Side-chain replacements in a minibinder against a NERD domain protein

The target was a NERD domain-containing protein from Lactobacillus crispatus.

Target sequence: MKRKLSILIKELRNERELPKIKERILEKGKRPVGINKDFGKDMRTKYLIDNEKKIPHEIDLFYKKDDTLIIYDLKDYEIPFSLAALSKVKKKLNGEAGKLLRLKKLILENIDCFIEAIGFEFNKVNVGILLTRDINNVSNACGVDVLAIQEFNDHIGEYI

Starting sequence of the 78-residue minibinder: SNLVDEAERALERADVSFLARVPDSPATQRALVEALRRAGLVELDDVRVSSEDIRELAALIAEGPGPDQVRRAMRRVQ

Predicted structure:
Amino acid sequence: MKRKLSILIKELRNERELPKIKERILEKGKRPVGINKDFGKDMRTKYLIDNEKKIPHEIDLFYKKDDTLIIYDLKDYEIPFSLAALSKVKKKLNGEAGKLLRLKKLILENIDCFIEAIGFEFNKVNVGILLTRDINNVSNACGVDVLAIQEFNDHIGEYI
Amino acid sequence: SNLVDEAERALERADVSFLARVPDSPATQRALVEALRRAGLVELDDVRVSSEDIRELAALIAEGPGPDQVRRAMRRVQ
């Protein structure tokens, strides 16, 4: 069981990084972008999410790329230095990827509702995980993109 | 008011002045741990709270965008 202090530190690290990522995206031009979006505050999207187990009510980062809604959750995992530690990270990523894929499906099945809640038009959804630490050999877990924030920042024109 | 009360207020307000004292003051570190314990974020019998963790926590709050960051992070720990 993970201690509450450890979780608090990880959440505060994410809260530190999200505004910086948003600013970097906006430096490359105006576009719909946000952080800490809470679909649980809109009654229609809350109702839809409440009927699906293990779907997050909040997403960390979103932006529009062409006609696609791009969604990222940030995760702060320790760098694995053994095969056992790497296996544990991959298991956590598979679980988080599953939640994100369920969210993607829910959005696409109820697209008009989510367009209204998020405030812009889209017809495709991509979900992914941004890692605060660069972990090798995890770049494609369970059909979602997994990349380090440093890679996102260094090649930002490719991702936005 | 005592040092623990100061630490509680610093957590609520993201008080940079208090939090800047944490890295170099064991007494301030202990006060912050007790404030976290009162908030239910550290167990009463948890002897594994490291000085490194407390120093990082203080820095993250002091360098962050303000008390809304702290409140959101604490809510998510619930």

However plausible, the structures and binding effects described here were computed, not measured.

In the first round, carrying R to I at position 76, the binder was predicted to bind far more weakly than the starting design. R76, on the binder's fifth helix, had formed salt bridges with target residues E11, E15, E58 and D60 and a hydrogen bond with target N36. Isoleucine offers neither charge nor side-chain hydrogen bonds to such an acidic patch, which probably explains why the variant could not be placed reliably on the target.

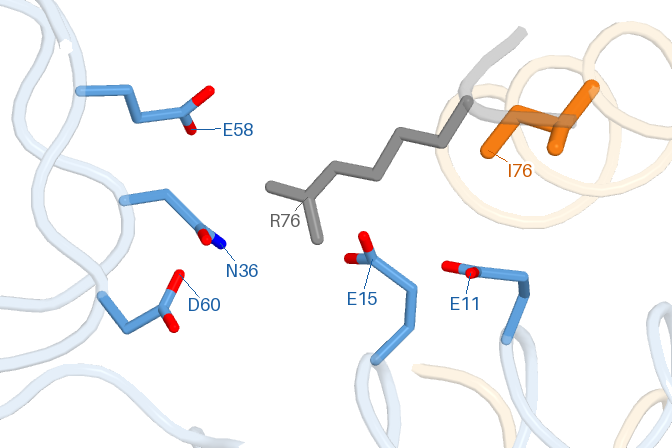
R to I at position 76, with the old side chain in gray, the new one in orange and target residues E11, E15, N36, E58 and D60 in blue. These views use one predicted model apiece and draw its polar contacts as dashes; a bond that most other predictions lack is treated as absent in the text.

In round two, L to Q at position 60 greatly weakened predicted binding. L60, on the binder's fourth helix, had rested against target L12, R13 and R16. Glutamine still reached L12 and R13 but not R16, and binder V42 lost touch with target L5. New contacts elsewhere did not compensate. The site appeared to prefer a nonpolar group, which can pack against both leucine and the hydrocarbon stems of arginines.

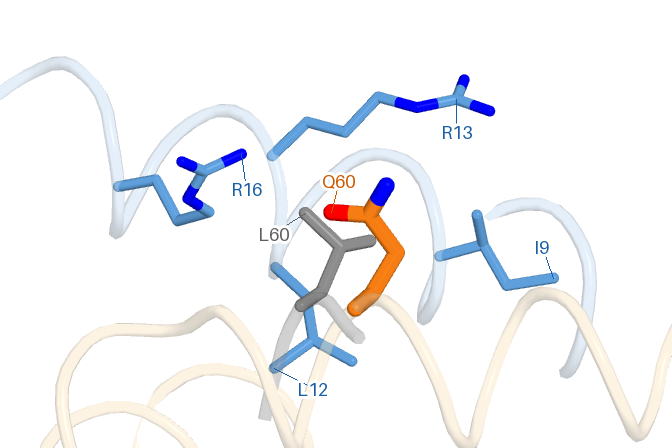
L to Q at position 60, with target I9, L12, R13 and R16.

Following R to N at position 72 in round three, the modelled complex showed impaired binding. R72, on the binder's fifth helix, had formed a salt bridge with target E15 and lain against target N36. The shorter, neutral asparagine held no lasting contact, suggesting that reach and positive charge mattered here.

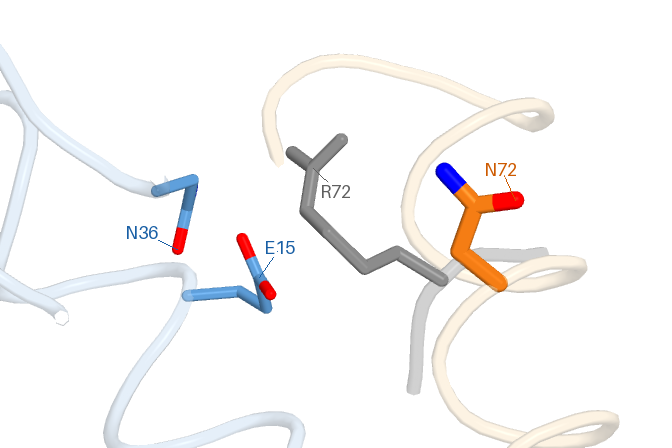
R to N at position 72, with target E15 and N36.

The round-four mutant, with R to F at position 75 and V to A at position 77, looked about level with the starting design in predicted binding. Both positions lay on the fifth helix. Phenylalanine gave up a salt bridge to target E58 and found no stable partner, while alanine kept target I7 and L8 but no longer reached K4. The salt bridge from binder D53 to target R3 also disappeared. These contacts seemed dispensable in this combination, but the pair brought no gain and was not kept.

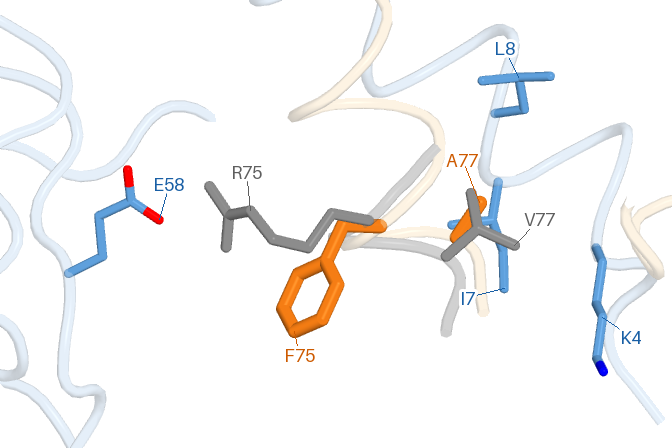
R to F at position 75 and V to A at position 77, with target K4, I7, L8 and E58.

Carrying L to R at position 36 and R to Q at position 76, the binder of round five was severely impaired in predicted binding, and no dependable complex emerged. Binder L36, on the third helix, had only grazed target L5 and L8, whereas binder R76 had engaged the acidic patch. Glutamine cannot form salt bridges, and arginine at position 36 would bring charge near the target's leucines. Either could have been responsible.

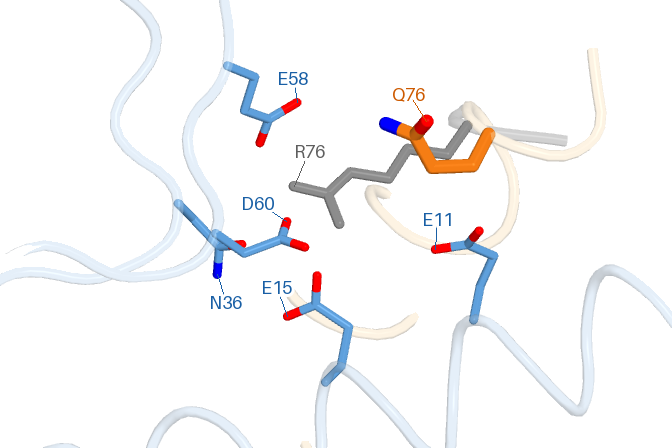
R to Q at position 76, with target E11, E15, N36, E58 and D60.

In round six, L to E at position 41 together with L to Y at position 60 sharply weakened computed binding and left the binder's placement uncertain. Binder L41, in a loop, had shared a main-chain hydrogen bond with target L5. Glutamate could in principle keep that bond, but would add charge beside a nonpolar surface, while tyrosine might crowd target L12, R13 and R16. This round could not separate the two effects.

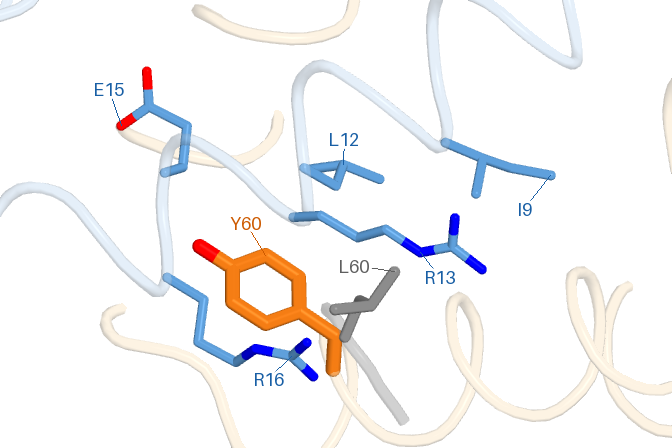
L to Y at position 60, with target I9, L12, R13, E15 and R16.

After Q to R at position 69 in round seven, the complex showed weaker predicted binding. Q69, on the binder's fifth helix, had touched target L12 and E15 and hydrogen-bonded to the L12 backbone. Arginine exchanged these contacts for a salt bridge to E15. Nearby, binder R72 gained target E58, binder R75 lost it, and binder R76 lost target D60. An extra arginine may thus have reshuffled the charged network without strengthening it.

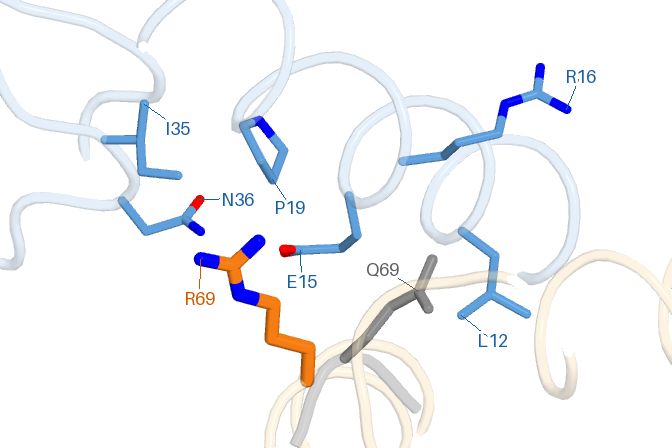
Q to R at position 69, with target L12, E15, R16, P19, I35 and N36.

In round eight, the mutant with L to Y at position 60 alone looked like a long step backward in the predictions. Leucine's fit against target L12, R13 and R16 gave way to no credible arrangement. Tyrosine was therefore sufficient for a loss like that of round six, although this did not clear the glutamate used there. With glutamine also disfavored, position 60 seemed to need both hydrophobicity and moderate size.

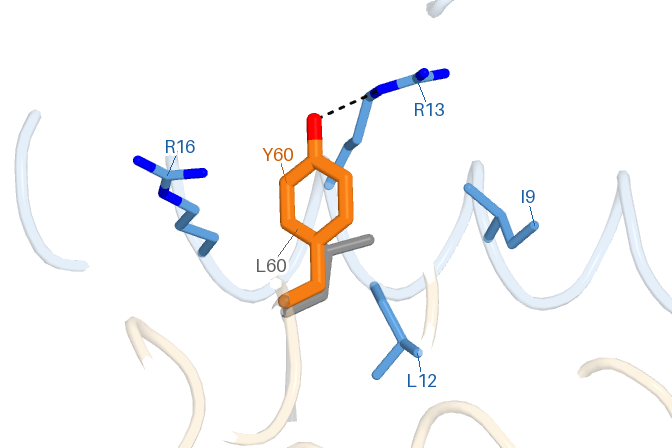
L to Y at position 60, with target I9, L12, R13 and R16.

Carrying L to V at position 57, the binder of round nine was improved in predicted binding. This fourth-helix leucine had contacted target L8 and I9, and valine retained only I9. The gains came in a binder loop, where L41 now met target L8, and G40 and E43 formed hydrogen bonds with target K4. The smaller side chain may have let the loop settle closer. This variant became the best design so far.

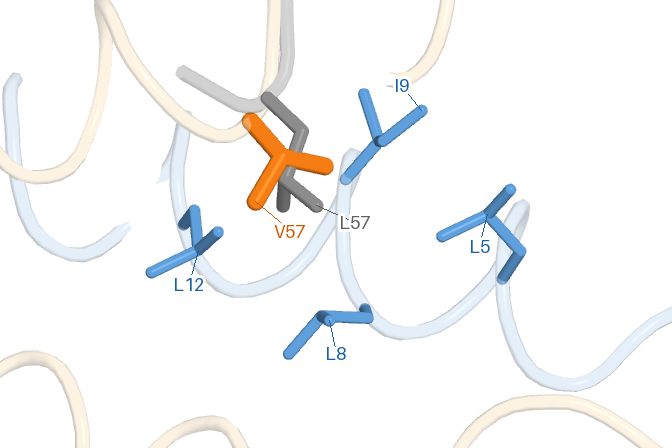
L to V at position 57, with target L5, L8, I9 and L12.

In round ten, L to M at position 41 had no appreciable effect on predicted binding relative to that new design. Methionine, similar to leucine in size and hydrophobicity, preserved the contact with target L8. It also made a main-chain hydrogen bond with target L5, while binder G40 lost its bond to target K4. The exchange appeared even, and leucine stayed.

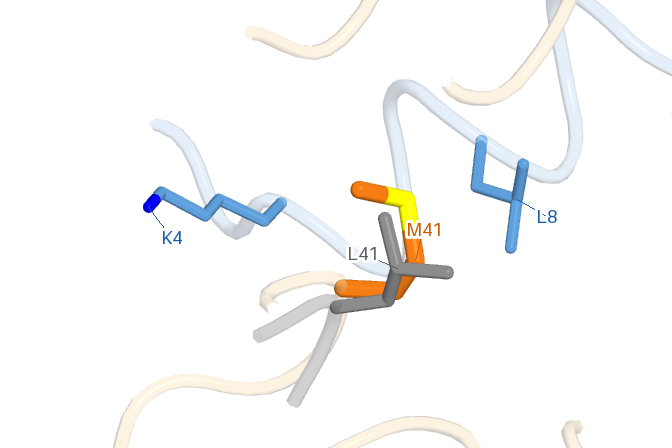
L to M at position 41, with target K4 and L8.

Following E to W at position 56 in round eleven, the complex showed much poorer computed binding and no well-defined geometry. E56, on the binder's fourth helix, had leaned on target I9 and formed a salt bridge with target R13. Tryptophan removed the complementary charge and added a bulky ring, either of which could account for the loss.

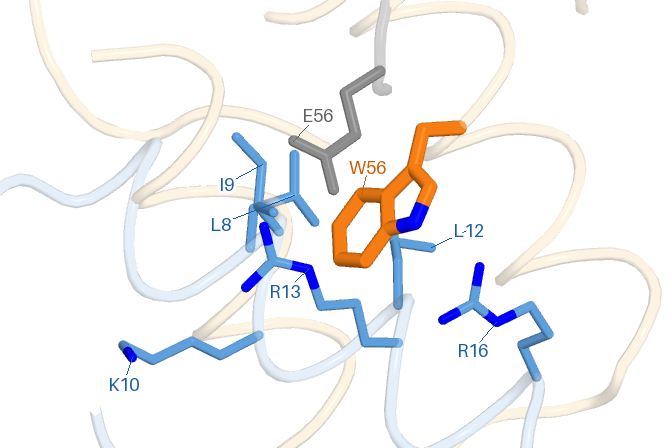
E to W at position 56, with the variant superimposed on the earlier design's pose beside target L8, I9, K10, L12, R13 and R16.

The round-twelve mutant, with V to G at position 57 and V to I at position 77, looked far worse in predicted binding and could not be positioned with confidence. Binder V57 had contacted target I9, and binder V77 had contacted target K4, I7 and L8. Glycine removes side-chain packing and tends to destabilize helices, while isoleucine might have overfilled its site. Neither was tested alone.

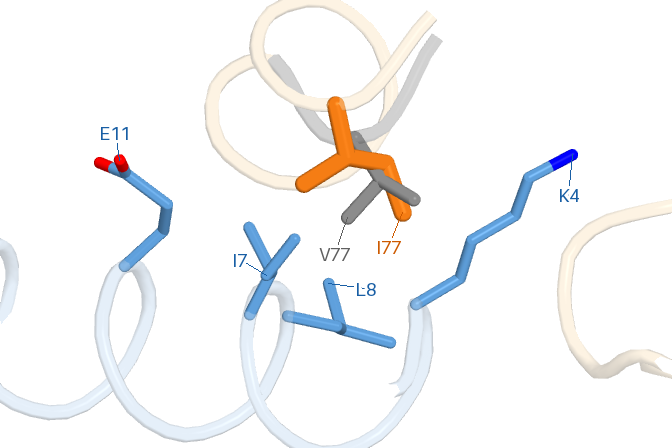
V to I at position 77, with target K4, I7, L8 and E11.

With L to Q at position 36 in round thirteen, the binder was expected to bind far less well, and its placement was again unreliable. The leucine had only brushed target L5 and L8, so direct contacts did not explain so large an effect. It may instead have supported the binder's own hydrophobic packing, a role for which glutamine, like the earlier arginine, is poorly suited.

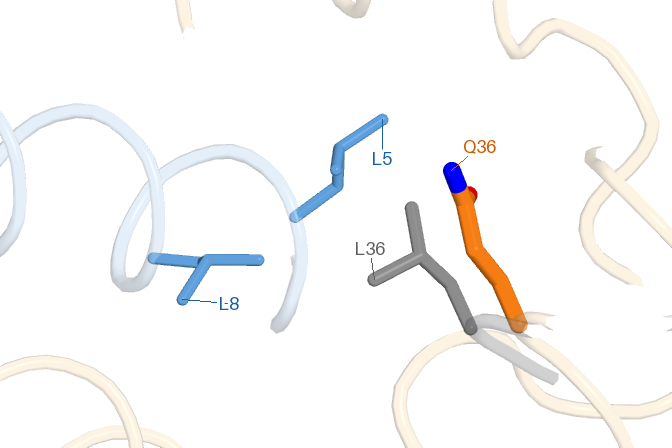
L to Q at position 36, with the variant superimposed on the earlier design's pose beside target L5 and L8.

In round fourteen, L to A at position 41 combined with Q to A at position 69 improved predicted binding. Both alanines made less contact than their predecessors: binder A41 merely skimmed target K4, L5 and L8, and binder A69 kept target E15 but released L12. Elsewhere, binder L36 and V57 closed onto target L8 and binder E43 onto target R3, although binder R76 lost target D60. Trimming side chains may again have allowed better seating, but neither replacement could be credited individually. Both joined V57 in the best design so far.

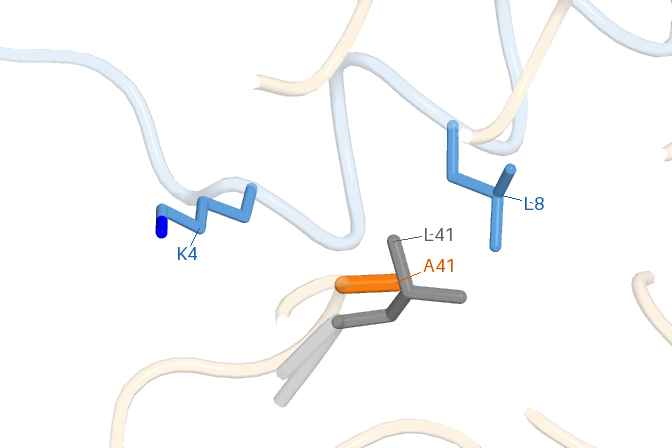
L to A at position 41, with target K4 and L8.

Following L to R at position 36 and R to Y at position 76 in round fifteen, the complex showed greatly impaired predicted binding, with no trustworthy arrangement. Binder L36 had by now been packing directly against target L8, an unpromising setting for a charge. Tyrosine, meanwhile, could not reproduce the salt bridges from binder R76 to target E11, E15 and E58. Both replacements plausibly contributed.

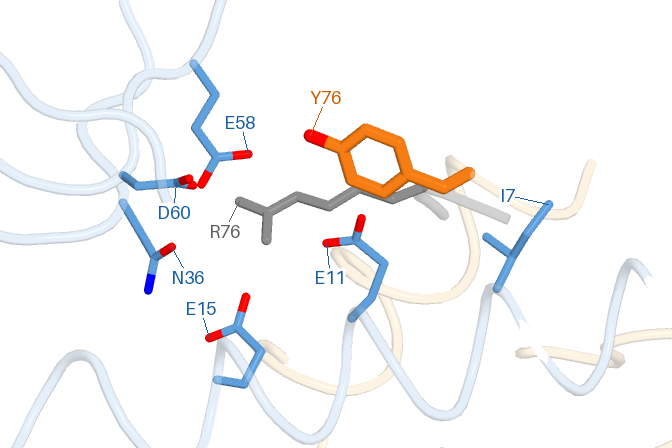
R to Y at position 76, with target I7, E11, E15, N36, E58 and D60.

The mutant of round sixteen, with A to T at position 41 and D to G at position 53, looked like a step backward in computed binding. Threonine reached target L8, but binder E43 lost its packing with target R3 and its hydrogen bond to target K4. D53, on the binder's fourth helix, had paired with target R3 and rested on L5 and I9, whereas glycine only grazed the latter two. Since that salt bridge had vanished without evident cost in round four, lost packing, helix flexibility or the disturbed loop seemed likelier causes.

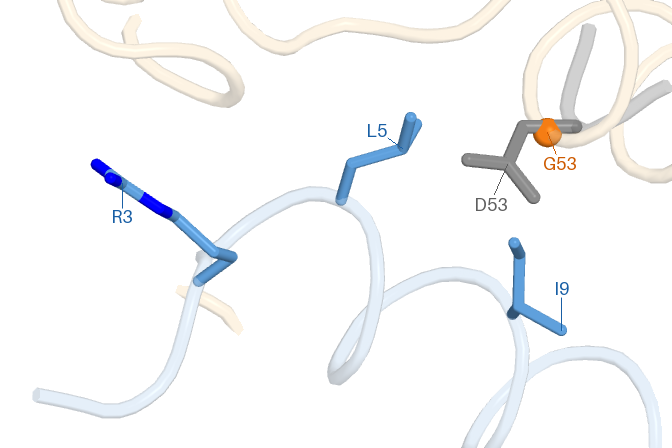
D to G at position 53, with target R3, L5 and I9.

Carrying A to Q at position 41 and I to D at position 61, the binder of round seventeen was much weaker in predicted binding and had no convincing placement. I61, on its fourth helix, had packed against target L12. Aspartate there would press a charge against a leucine, which is usually costly, although the larger loop residue may also have played a part.

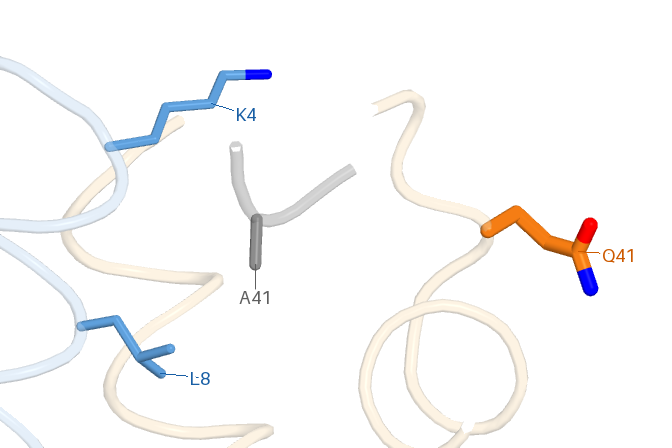
A to Q at position 41, with the variant superimposed on the earlier design's pose beside target K4 and L8.

In round eighteen, L to M at position 36 with A to R at position 73 drastically weakened modelled binding, leaving the complex unresolved. A73, on the binder's fifth helix, had sat against target E11 and L12, where arginine might not fit despite the nearby negative charge. Methionine was chemically the milder change, but position 36, beside target L8, had already proved sensitive, so the cause remained open.

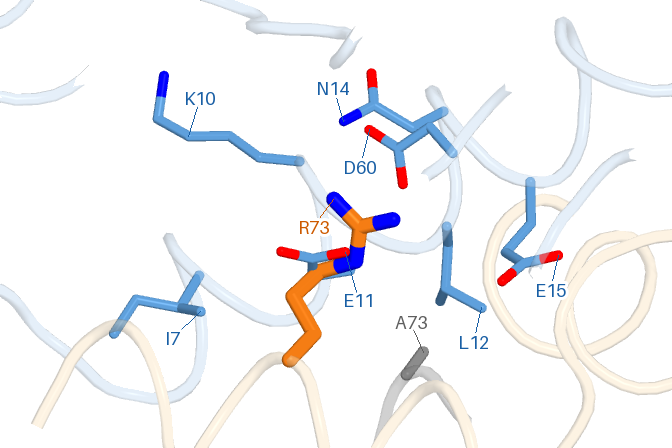
A to R at position 73, with the variant superimposed on the earlier design's pose beside target I7, K10, E11, L12, N14, E15 and D60.

After A to R at position 41 in round nineteen, the complex showed far weaker predicted binding. Where alanine had lightly touched the target, arginine made no persistent contact, and binder E43 lost its packing with target R3 and its hydrogen bond to target K4. Binder R76 regained target D60, but this did not compensate. A long, positive side chain near the target's basic R3 and K4 may have pushed the loop away.

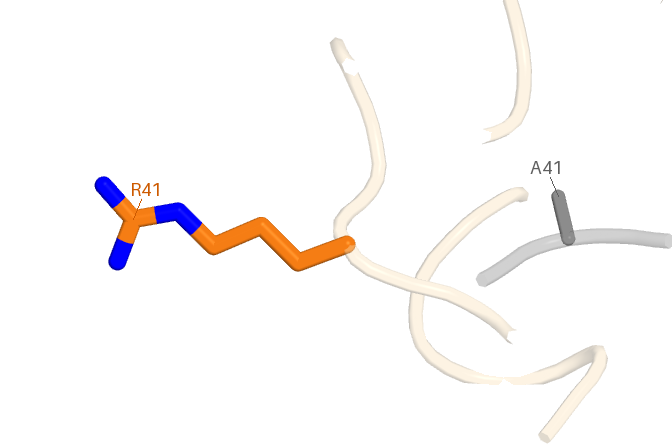
A to R at position 41, with the old binder superimposed on the new pose and no target residue near enough to be drawn.

The best design overall came from round fourteen and carried L to A at position 41, L to V at position 57 and Q to A at position 69. It was predicted to bind far better than the starting design, with a confidently modelled interface.

Final sequence: SNLVDEAERALERADVSFLARVPDSPATQRALVEALRRAGAVELDDVRVSSEDIREVAALIAEGPGPDAVRRAMRRVQ

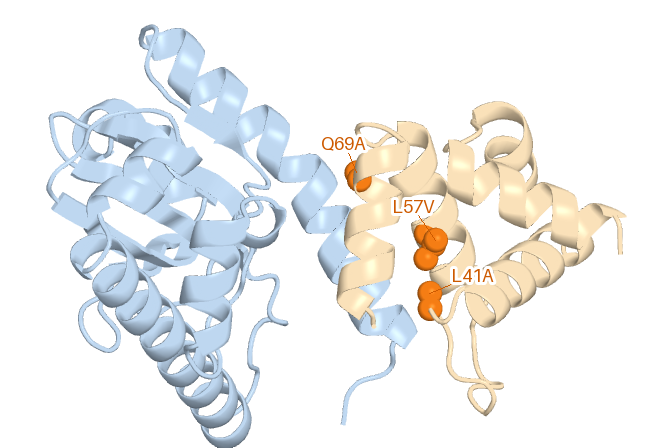
The whole final complex, with the target in pale blue, the binder in pale orange and the side chains that differ from the start as orange spheres.

The predictions favored a binder that covered the target's helical stripe of L5, L8, I9 and L12 with nonpolar side chains of modest size, notably L36, V57, L60 and I61, supported by A73 and V77. Around this stripe they favored complementary charges: above all binder R76 at target E11, E15 and E58, along with binder R72 at target E15 and binder E56 at target R13. Binder D46 and D53 faced target R3, while the charge at position 75 seemed less essential. Smaller side chains were preferred at position 57 and, as a pair, at positions 41 and 69. The changes to avoid were glutamine at positions 36 and 60, large aromatic rings at 56 and 60, added arginines at 41 and 69, and loss of the arginines at 72 and 76. Paired replacements also cautioned, less decisively, against glycine in the fourth helix and charged residues at positions 61 and 73.